Fitting a nanobody to glycine cleavage system protein H

Let's begin with a tryptophan. It sits in a loop of our target, glycine cleavage system protein H from a Spirochaetales bacterium, among a mixture of oily and charged side chains. What does such a surface ask of a nanobody? Nothing here has been tested experimentally; structures and outcomes alike are model-based predictions.

Here is the target: MTEKRYTKNGEWASWDRDRVVVGLSRTAVEALGEITFLEPPPVGKHLLPGSPAFTIEAVKAAADFETPVEGTVVLVNEILRAEPELLNADPEGKAWIFAIVDADRGAWESLLDEHAYQDWTSQK

And here is the starting binder: QVQLVESGGGLVQAGGSLRLSCAASGFTSSDYYTHWYRQAPGKEREWVAAIKSDGSRIHYADSVKGRFTISRDNAKNTVYLQMNSLKPEDTAVYYCNVEIVHDEGPNDQYWGQGTQVTVSS

The predicted pose of the binder on its target:
Amino acid sequence: MTEKRYTKNGEWASWDRDRVVVGLSRTAVEALGEITFLEPPPVGKHLLPGSPAFTIEAVKAAADFETPVEGTVVLVNEILRAEPELLNADPEGKAWIFAIVDADRGAWESLLDEHAYQDWTSQK
Amino acid sequence: QVQLVESGGGLVQAGGSLRLSCAASGFTSSDYYTHWYRQAPGKEREWVAAIKSDGSRIHYADSVKGRFTISRDNAKNTVYLQMNSLKPEDTAVYYCNVEIVHDEGPNDQYWGQGTQVTVSS
């Protein structure tokens, strides 16, 4: 099991060798409801926290999400174009959204670990 | 060793048709997608179409919807892209990509060498 760390908005990040994989927590997906569309960031784009990285459309909501840490996109889960409902079924596994390189390990270590994220979401 | 071989590219007049093939070998997963991408000179690689390994899911980019058809022949382990009503804007190198689904972590992706499609006016 690869360790995930979380933003307060429910973006998760985990290391896979030299890159960071990014997706949405189950809690964030449940808050959106049934997902109908995702536009992932394009490969090659440099992402900074504080700016939208991808957009999720659901039946009852639409939301922009950010990268948890700075980096350059090298992989995108293209399956989500054809099967966006995979985000509802397996958001922290098969429905990873993109991967980045040149991420800072310290920035990732500053994110919430799983226990801290669970505590954060239970206060709301 | 995973191998993807594209074929069927060539020179064609605007309004014409071509059929691309992607023959796949060297993997055993039954849970994967085959994608077509294209890249014109000086442009970023553009996703074109996808088909799930069991044929149950098919999706197209808006720019090709209604003109291109993706299909697969499982007996030959080959995916096709039928391209009709071709335009000069469709000129590009077309790449086959196989994306193998994993339960955790990033999927494995494999790429072919590409096949050139040139549409003249």

Numbering runs sequentially along each chain, without an antibody scheme. Each step makes one replacement in the working design, the best binder so far.

We start with H35R, and predicted affinity goes down. A compact histidine in the binder's first binding loop, CDR1, becomes a long, positive arginine. Neither version can be placed reliably on the target, so no contacts explain the loss. We keep histidine.

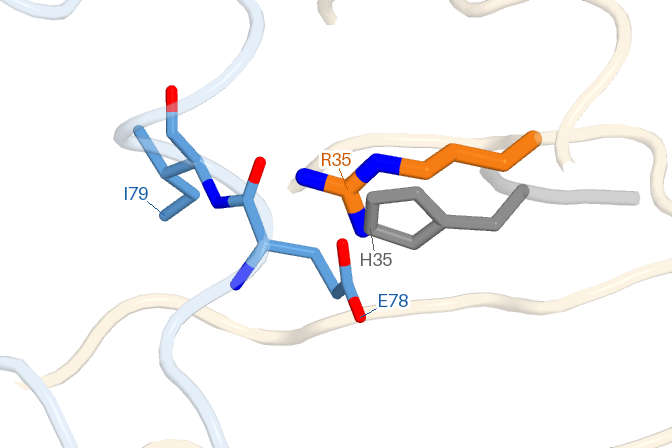
H35R near the target's Glu78 and Ile79, with the old side chain gray, the new one orange and target residues blue. Here and below, any dashes link polar atoms that lie close in one sampled model; the text follows the consensus of the predictions, so the two can differ.

G105R is worth a look, because it is predicted to impair binding. This adds bulk and charge to CDR3 while removing glycine's flexibility. Without a settled binding geometry, we can't say which matters. Glycine stays.

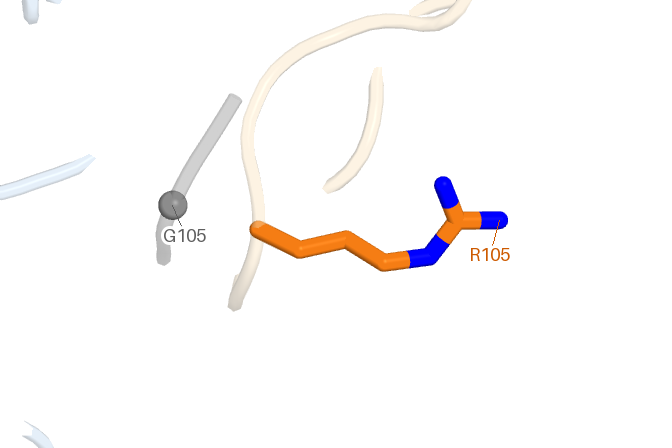
G105R, with no target residue close enough to be drawn.

After N107V, also in CDR3, modelled binding deteriorates. Valine is close to asparagine in size, but its side chain cannot hydrogen bond. That may be the cost, though neither design docks convincingly. We keep asparagine.

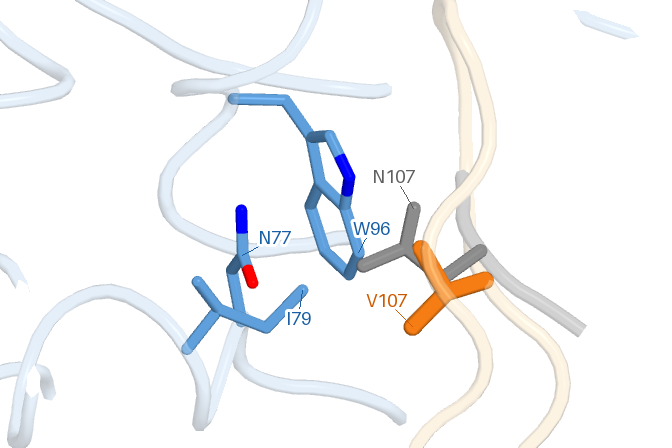
N107V with the target's Asn77, Ile79 and Trp96.

For E104V, the affinity prediction points down. CDR3 trades a negative charge for a small hydrophobic group, and we have no dependable contacts to account for the result. The replacement is dropped.

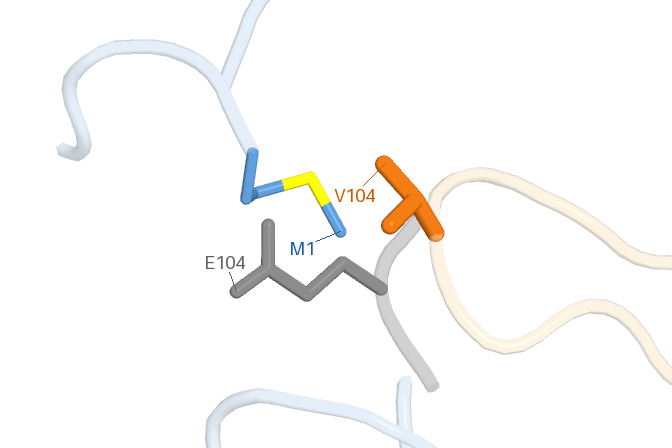
E104V with the target's Met1.

G105S deserves a look, because it leaves predicted binding about where it was. The placement remains uncertain, but this position apparently tolerates small, neutral serine better than arginine. The working design is unchanged.

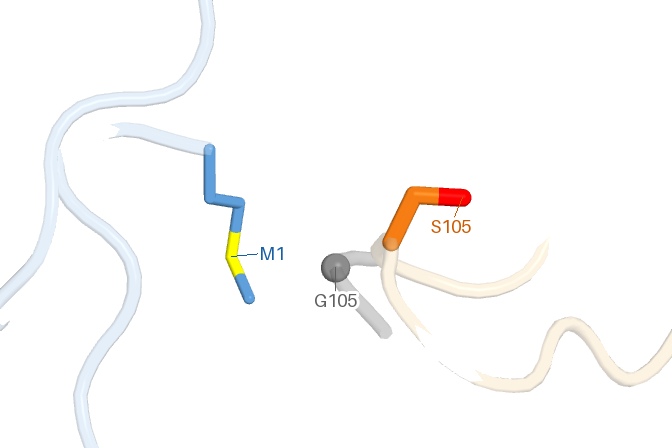
G105S with the target's Met1.

Computed binding after D103W gets worse. A short acid in CDR3 becomes a large aromatic, and the binder still finds no clear seat. Either the lost charge or the added bulk could be responsible. Aspartate stays.

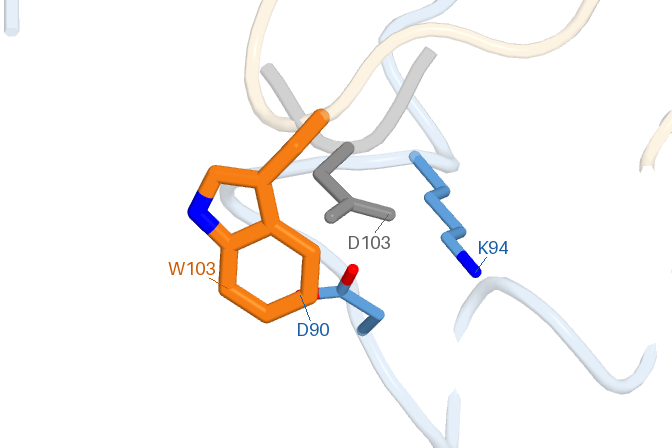
D103W with the target's Asp90 and Lys94.

With E99V, expected affinity falls. Valine shortens this side chain at the start of CDR3 and removes its carboxylate. No reliable contacts tell us why that hurts, and we retain glutamate.

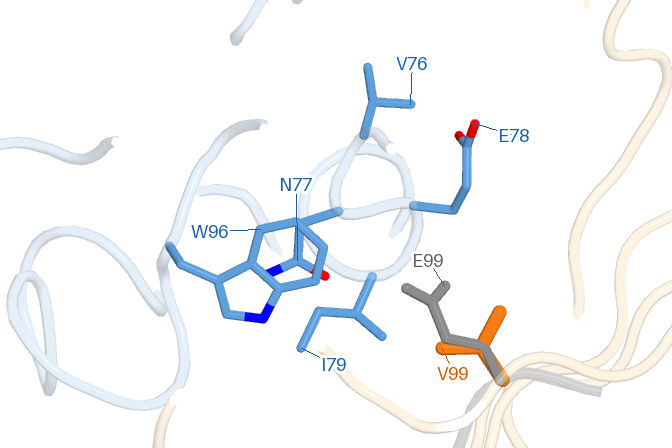
E99V with the target's Val76, Asn77, Glu78, Ile79 and Trp96.

D31Q merits attention, because it weakens modelled binding. This CDR1 position stays polar but becomes longer and neutral. Charge may count here, although both complexes are too uncertain to show it. We keep aspartate.

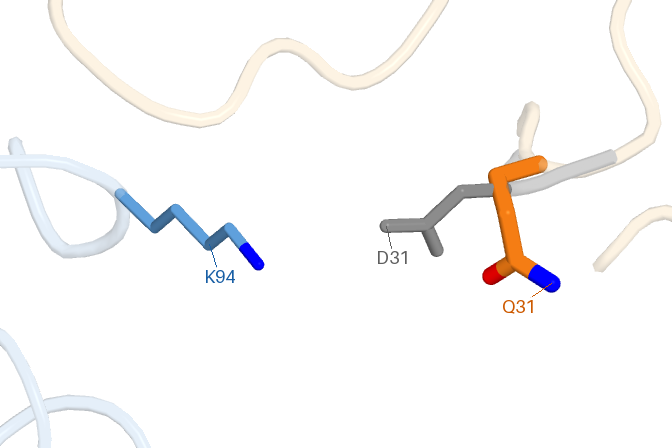
D31Q with the target's Lys94.

Following E99Q, predicted binding declines. Again there is no trustworthy geometry, but glutamine nearly matches glutamate in shape. Taken with the valine result, that suggests the carboxylate itself matters, and it stays.

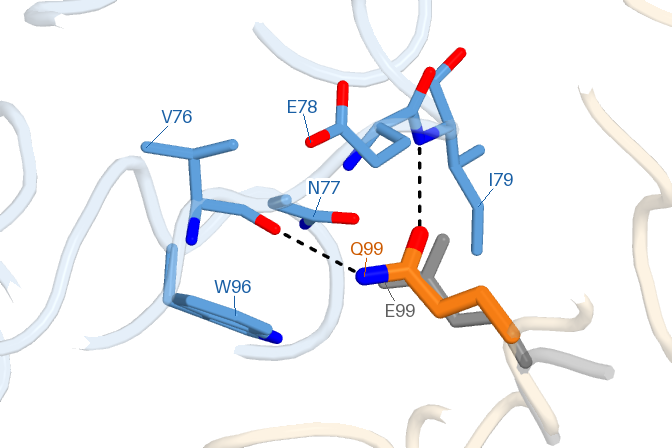
E99Q with the target's Val76, Asn77, Glu78, Ile79 and Trp96.

For Y33L, computed affinity is down. CDR1 gives up an aromatic ring and a hydroxyl, and with neither design firmly placed, we can't separate their effects. The working design is still the starting sequence.

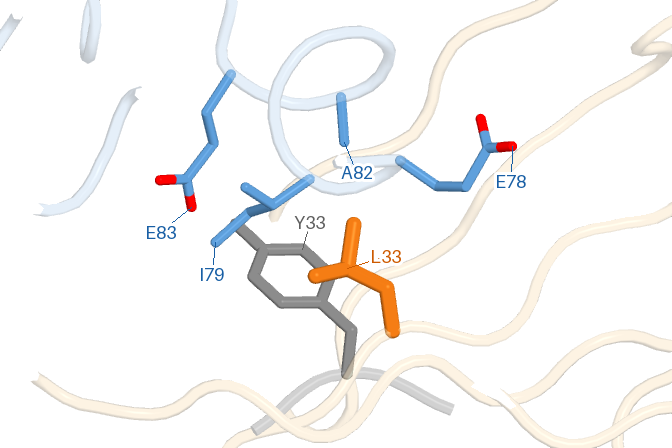
Y33L with the target's Glu78, Ile79, Ala82 and Glu83.

P106L is worth a look, because it improves predicted binding. With proline in this CDR3 position, the binder had no reliable placement. Now it has one, with Leu106 resting against the target's Val21, Leu75 and Ala99, all on strands, and against our loop tryptophan, Trp96. These form a hydrophobic patch that plausibly suits leucine's branched hydrocarbon. Releasing proline's backbone constraint may also help the loop reach it. We carry P106L forward.

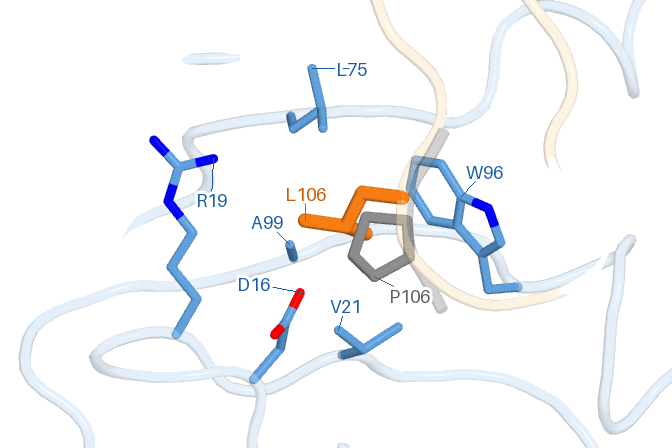
P106L with the target's Asp16, Arg19, Val21, Leu75, Trp96 and Ala99.

After E99Y, modelled binding deteriorates sharply. In the working design, the binder's Glu99 lies against the target's Glu78 and Ile79 and hydrogen bonds to their backbone. With tyrosine, the defined complex is lost. Those target residues begin a helix, where exposed backbone NH groups often welcome a carboxylate. That would explain why valine, glutamine and tyrosine all fall short. Glu99 stays.

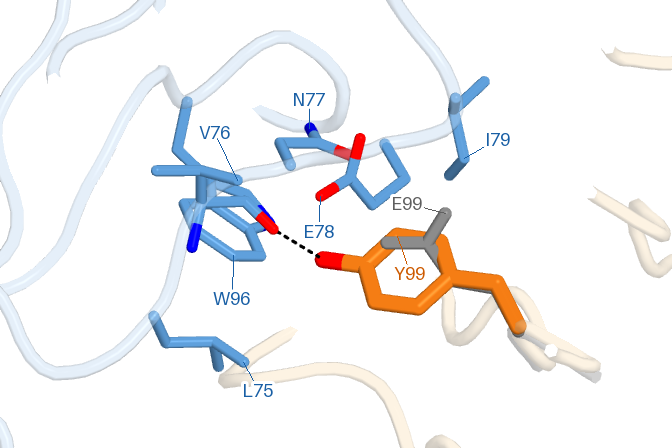
E99Y with the target's Leu75 through Ile79, and Trp96.

With R57K, in CDR2, predicted affinity goes up. Arginine made a salt bridge to the target's Glu85 and a hydrogen bond to the backbone of Ala82. Lysine keeps the bridge, gives up that hydrogen bond and leans on the target's Glu83. Elsewhere, the binder's Leu106 loses touch with the target's Ala99. The contacts don't clearly explain the gain, though a slimmer positive side chain may fit better beside these acids. R57K joins the working design.

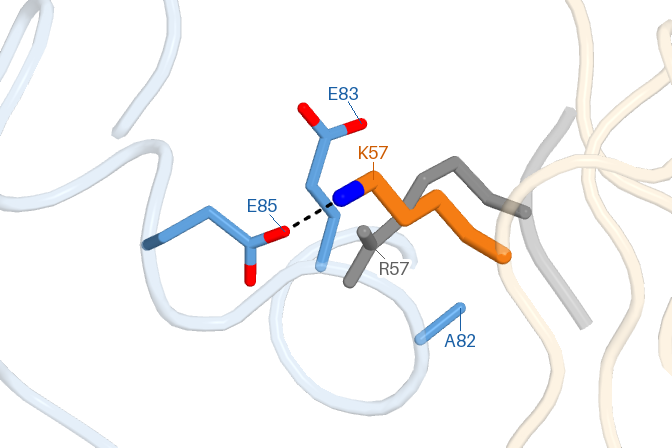
R57K with the target's Ala82, Glu83 and Glu85.

Y33L deserves another look in this new background, because it is predicted to impair binding severely. The binder's Tyr33 lies against the target's helical Ile79 and Ala82 while hydrogen bonding to Glu83. With leucine, no dependable arrangement survives. Leucine offers neither a flat ring nor a hydroxyl, so being hydrophobic seems insufficient here. We keep tyrosine.

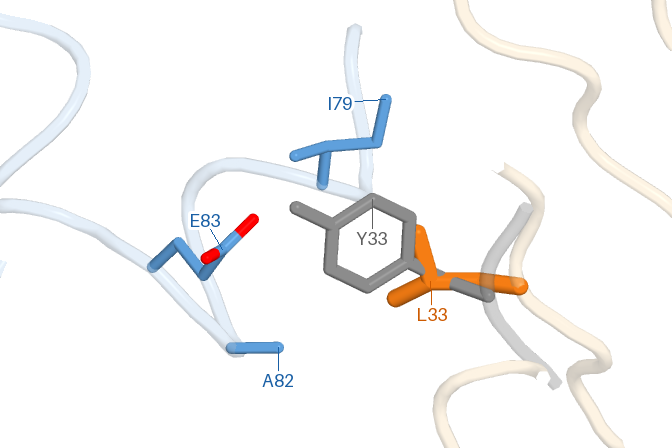
Y33L with the target's Ile79, Ala82 and Glu83.

For Q109K, in CDR3, the affinity prediction points up. Glutamine hydrogen bonded to the backbone of the target's Val76. Lysine preserves that bond and also touches the target's Leu75, perhaps because its long hydrocarbon stem suits the edge of the oily patch. Meanwhile, the binder's Leu106 regains the target's Ala99, and framework Tyr37 loses its hydrogen bond to the target's Glu78. Better packing may outweigh that loss. We carry Q109K forward.

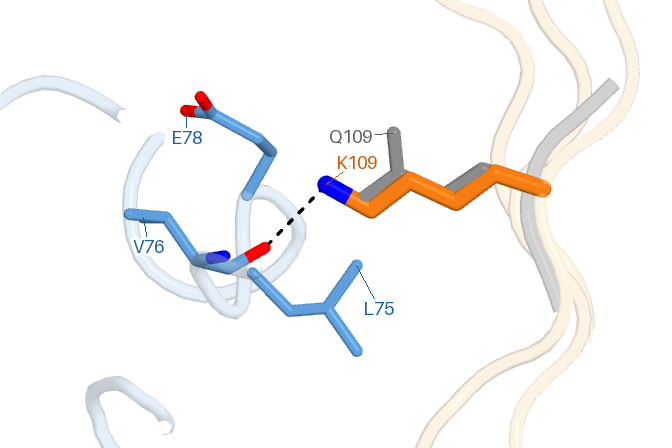
Q109K with the target's Leu75, Val76 and Glu78.

Computed binding after Y33N is far worse. Tyrosine's contacts with the target's Ile79, Ala82 and Glu83 give way to an uncertain placement. Asparagine can hydrogen bond, but it is short and has little nonpolar surface. Together with leucine, it suggests that this position needs both broad packing and a polar tip. Tyr33 stays.

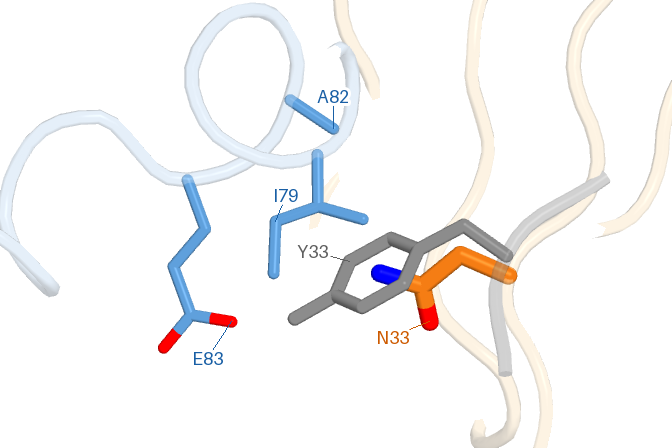
Y33N, laid onto the earlier design's pose, with the target's Ile79, Ala82 and Glu83.

D31F merits attention, because it greatly weakens modelled binding. The binder's Asp31 formed a salt bridge with Lys94, on a target loop. Phenylalanine still touches that lysine but cannot pair with its charge. Since neutral glutamine also lost ground, the negative charge is probably what counts. We retain aspartate.

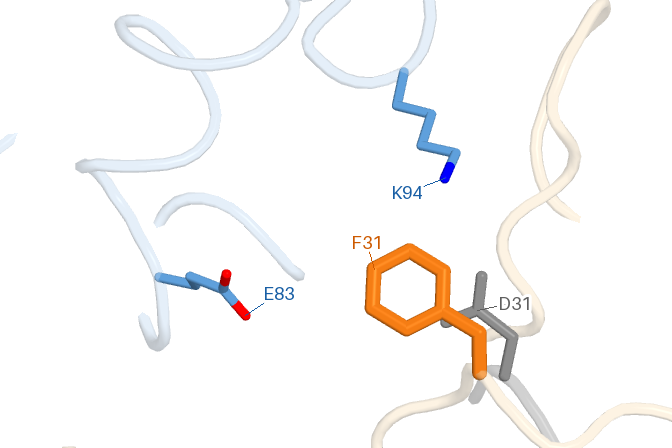
D31F with the target's Glu83 and Lys94.

Following N107L, predicted binding declines steeply. The binder's Asn107 hydrogen bonds to the target's Asn77 while nestling against Trp96, and the leucine variant cannot be placed with confidence. Leucine might seem a natural neighbor for tryptophan, but like valine it lacks the amide, which appears to be needed here. Asn107 stays.

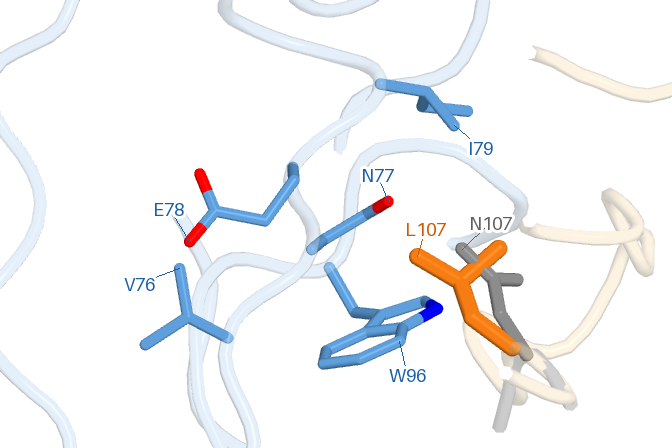
N107L, laid onto the earlier design's pose, with the target's Val76 through Ile79, and Trp96.

So the best design overall carries P106L, R57K and Q109K. It is predicted to bind far better than the starting nanobody, although confidence in its modelled interface is only moderate.

Here is its sequence: QVQLVESGGGLVQAGGSLRLSCAASGFTSSDYYTHWYRQAPGKEREWVAAIKSDGSKIHYADSVKGRFTISRDNAKNTVYLQMNSLKPEDTAVYYCNVEIVHDEGLNDKYWGQGTQVTVSS

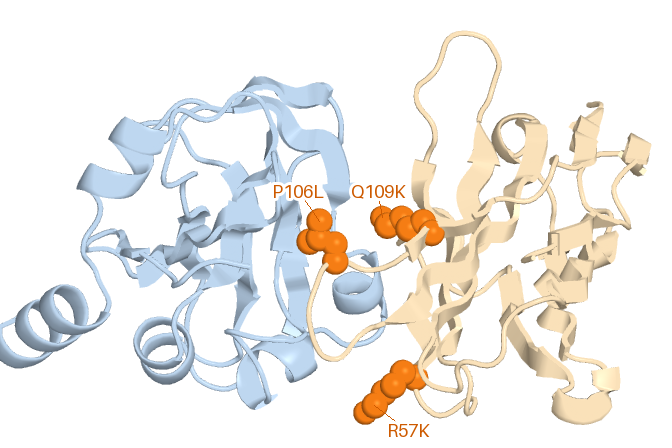
The whole final complex, with the target pale blue, the binder pale orange and the side chains that differ from the start as orange spheres.

What, then, does this target want? At its hydrophobic patch of Val21, Leu75, Trp96 and Ala99, the predictions favor an aliphatic side chain, the binder's Leu106, with Lys109 alongside. Next to that patch they favor specific polar partners: the amide of the binder's Asn107 for the target's Asn77, and the carboxylate of the binder's Glu99 for the target backbone at Glu78 and Ile79. Over the target's Ile79, Ala82 and Glu83, they favor a ring with a hydrogen-bonding tip, the binder's Tyr33.

They also favor matching charges. The binder's Lys52 and Lys57 meet the target's Glu83 and Glu85, while the binder's Asp31 and Asp103 both pair with the target's Lys94. The binder's His35, Trp47, His59 and Val101 complete the modelled packing, though of those four only His35 was varied.

As for what to avoid, the predictions argue against arginine at binder positions 35 and 105, against removing the acids at 31, 99, 103 and 104, and against shrinking Tyr33 or making Asn107 oily. They favor adding hydrophobic surface where it meets the target's own, while keeping the polar partnerships around it.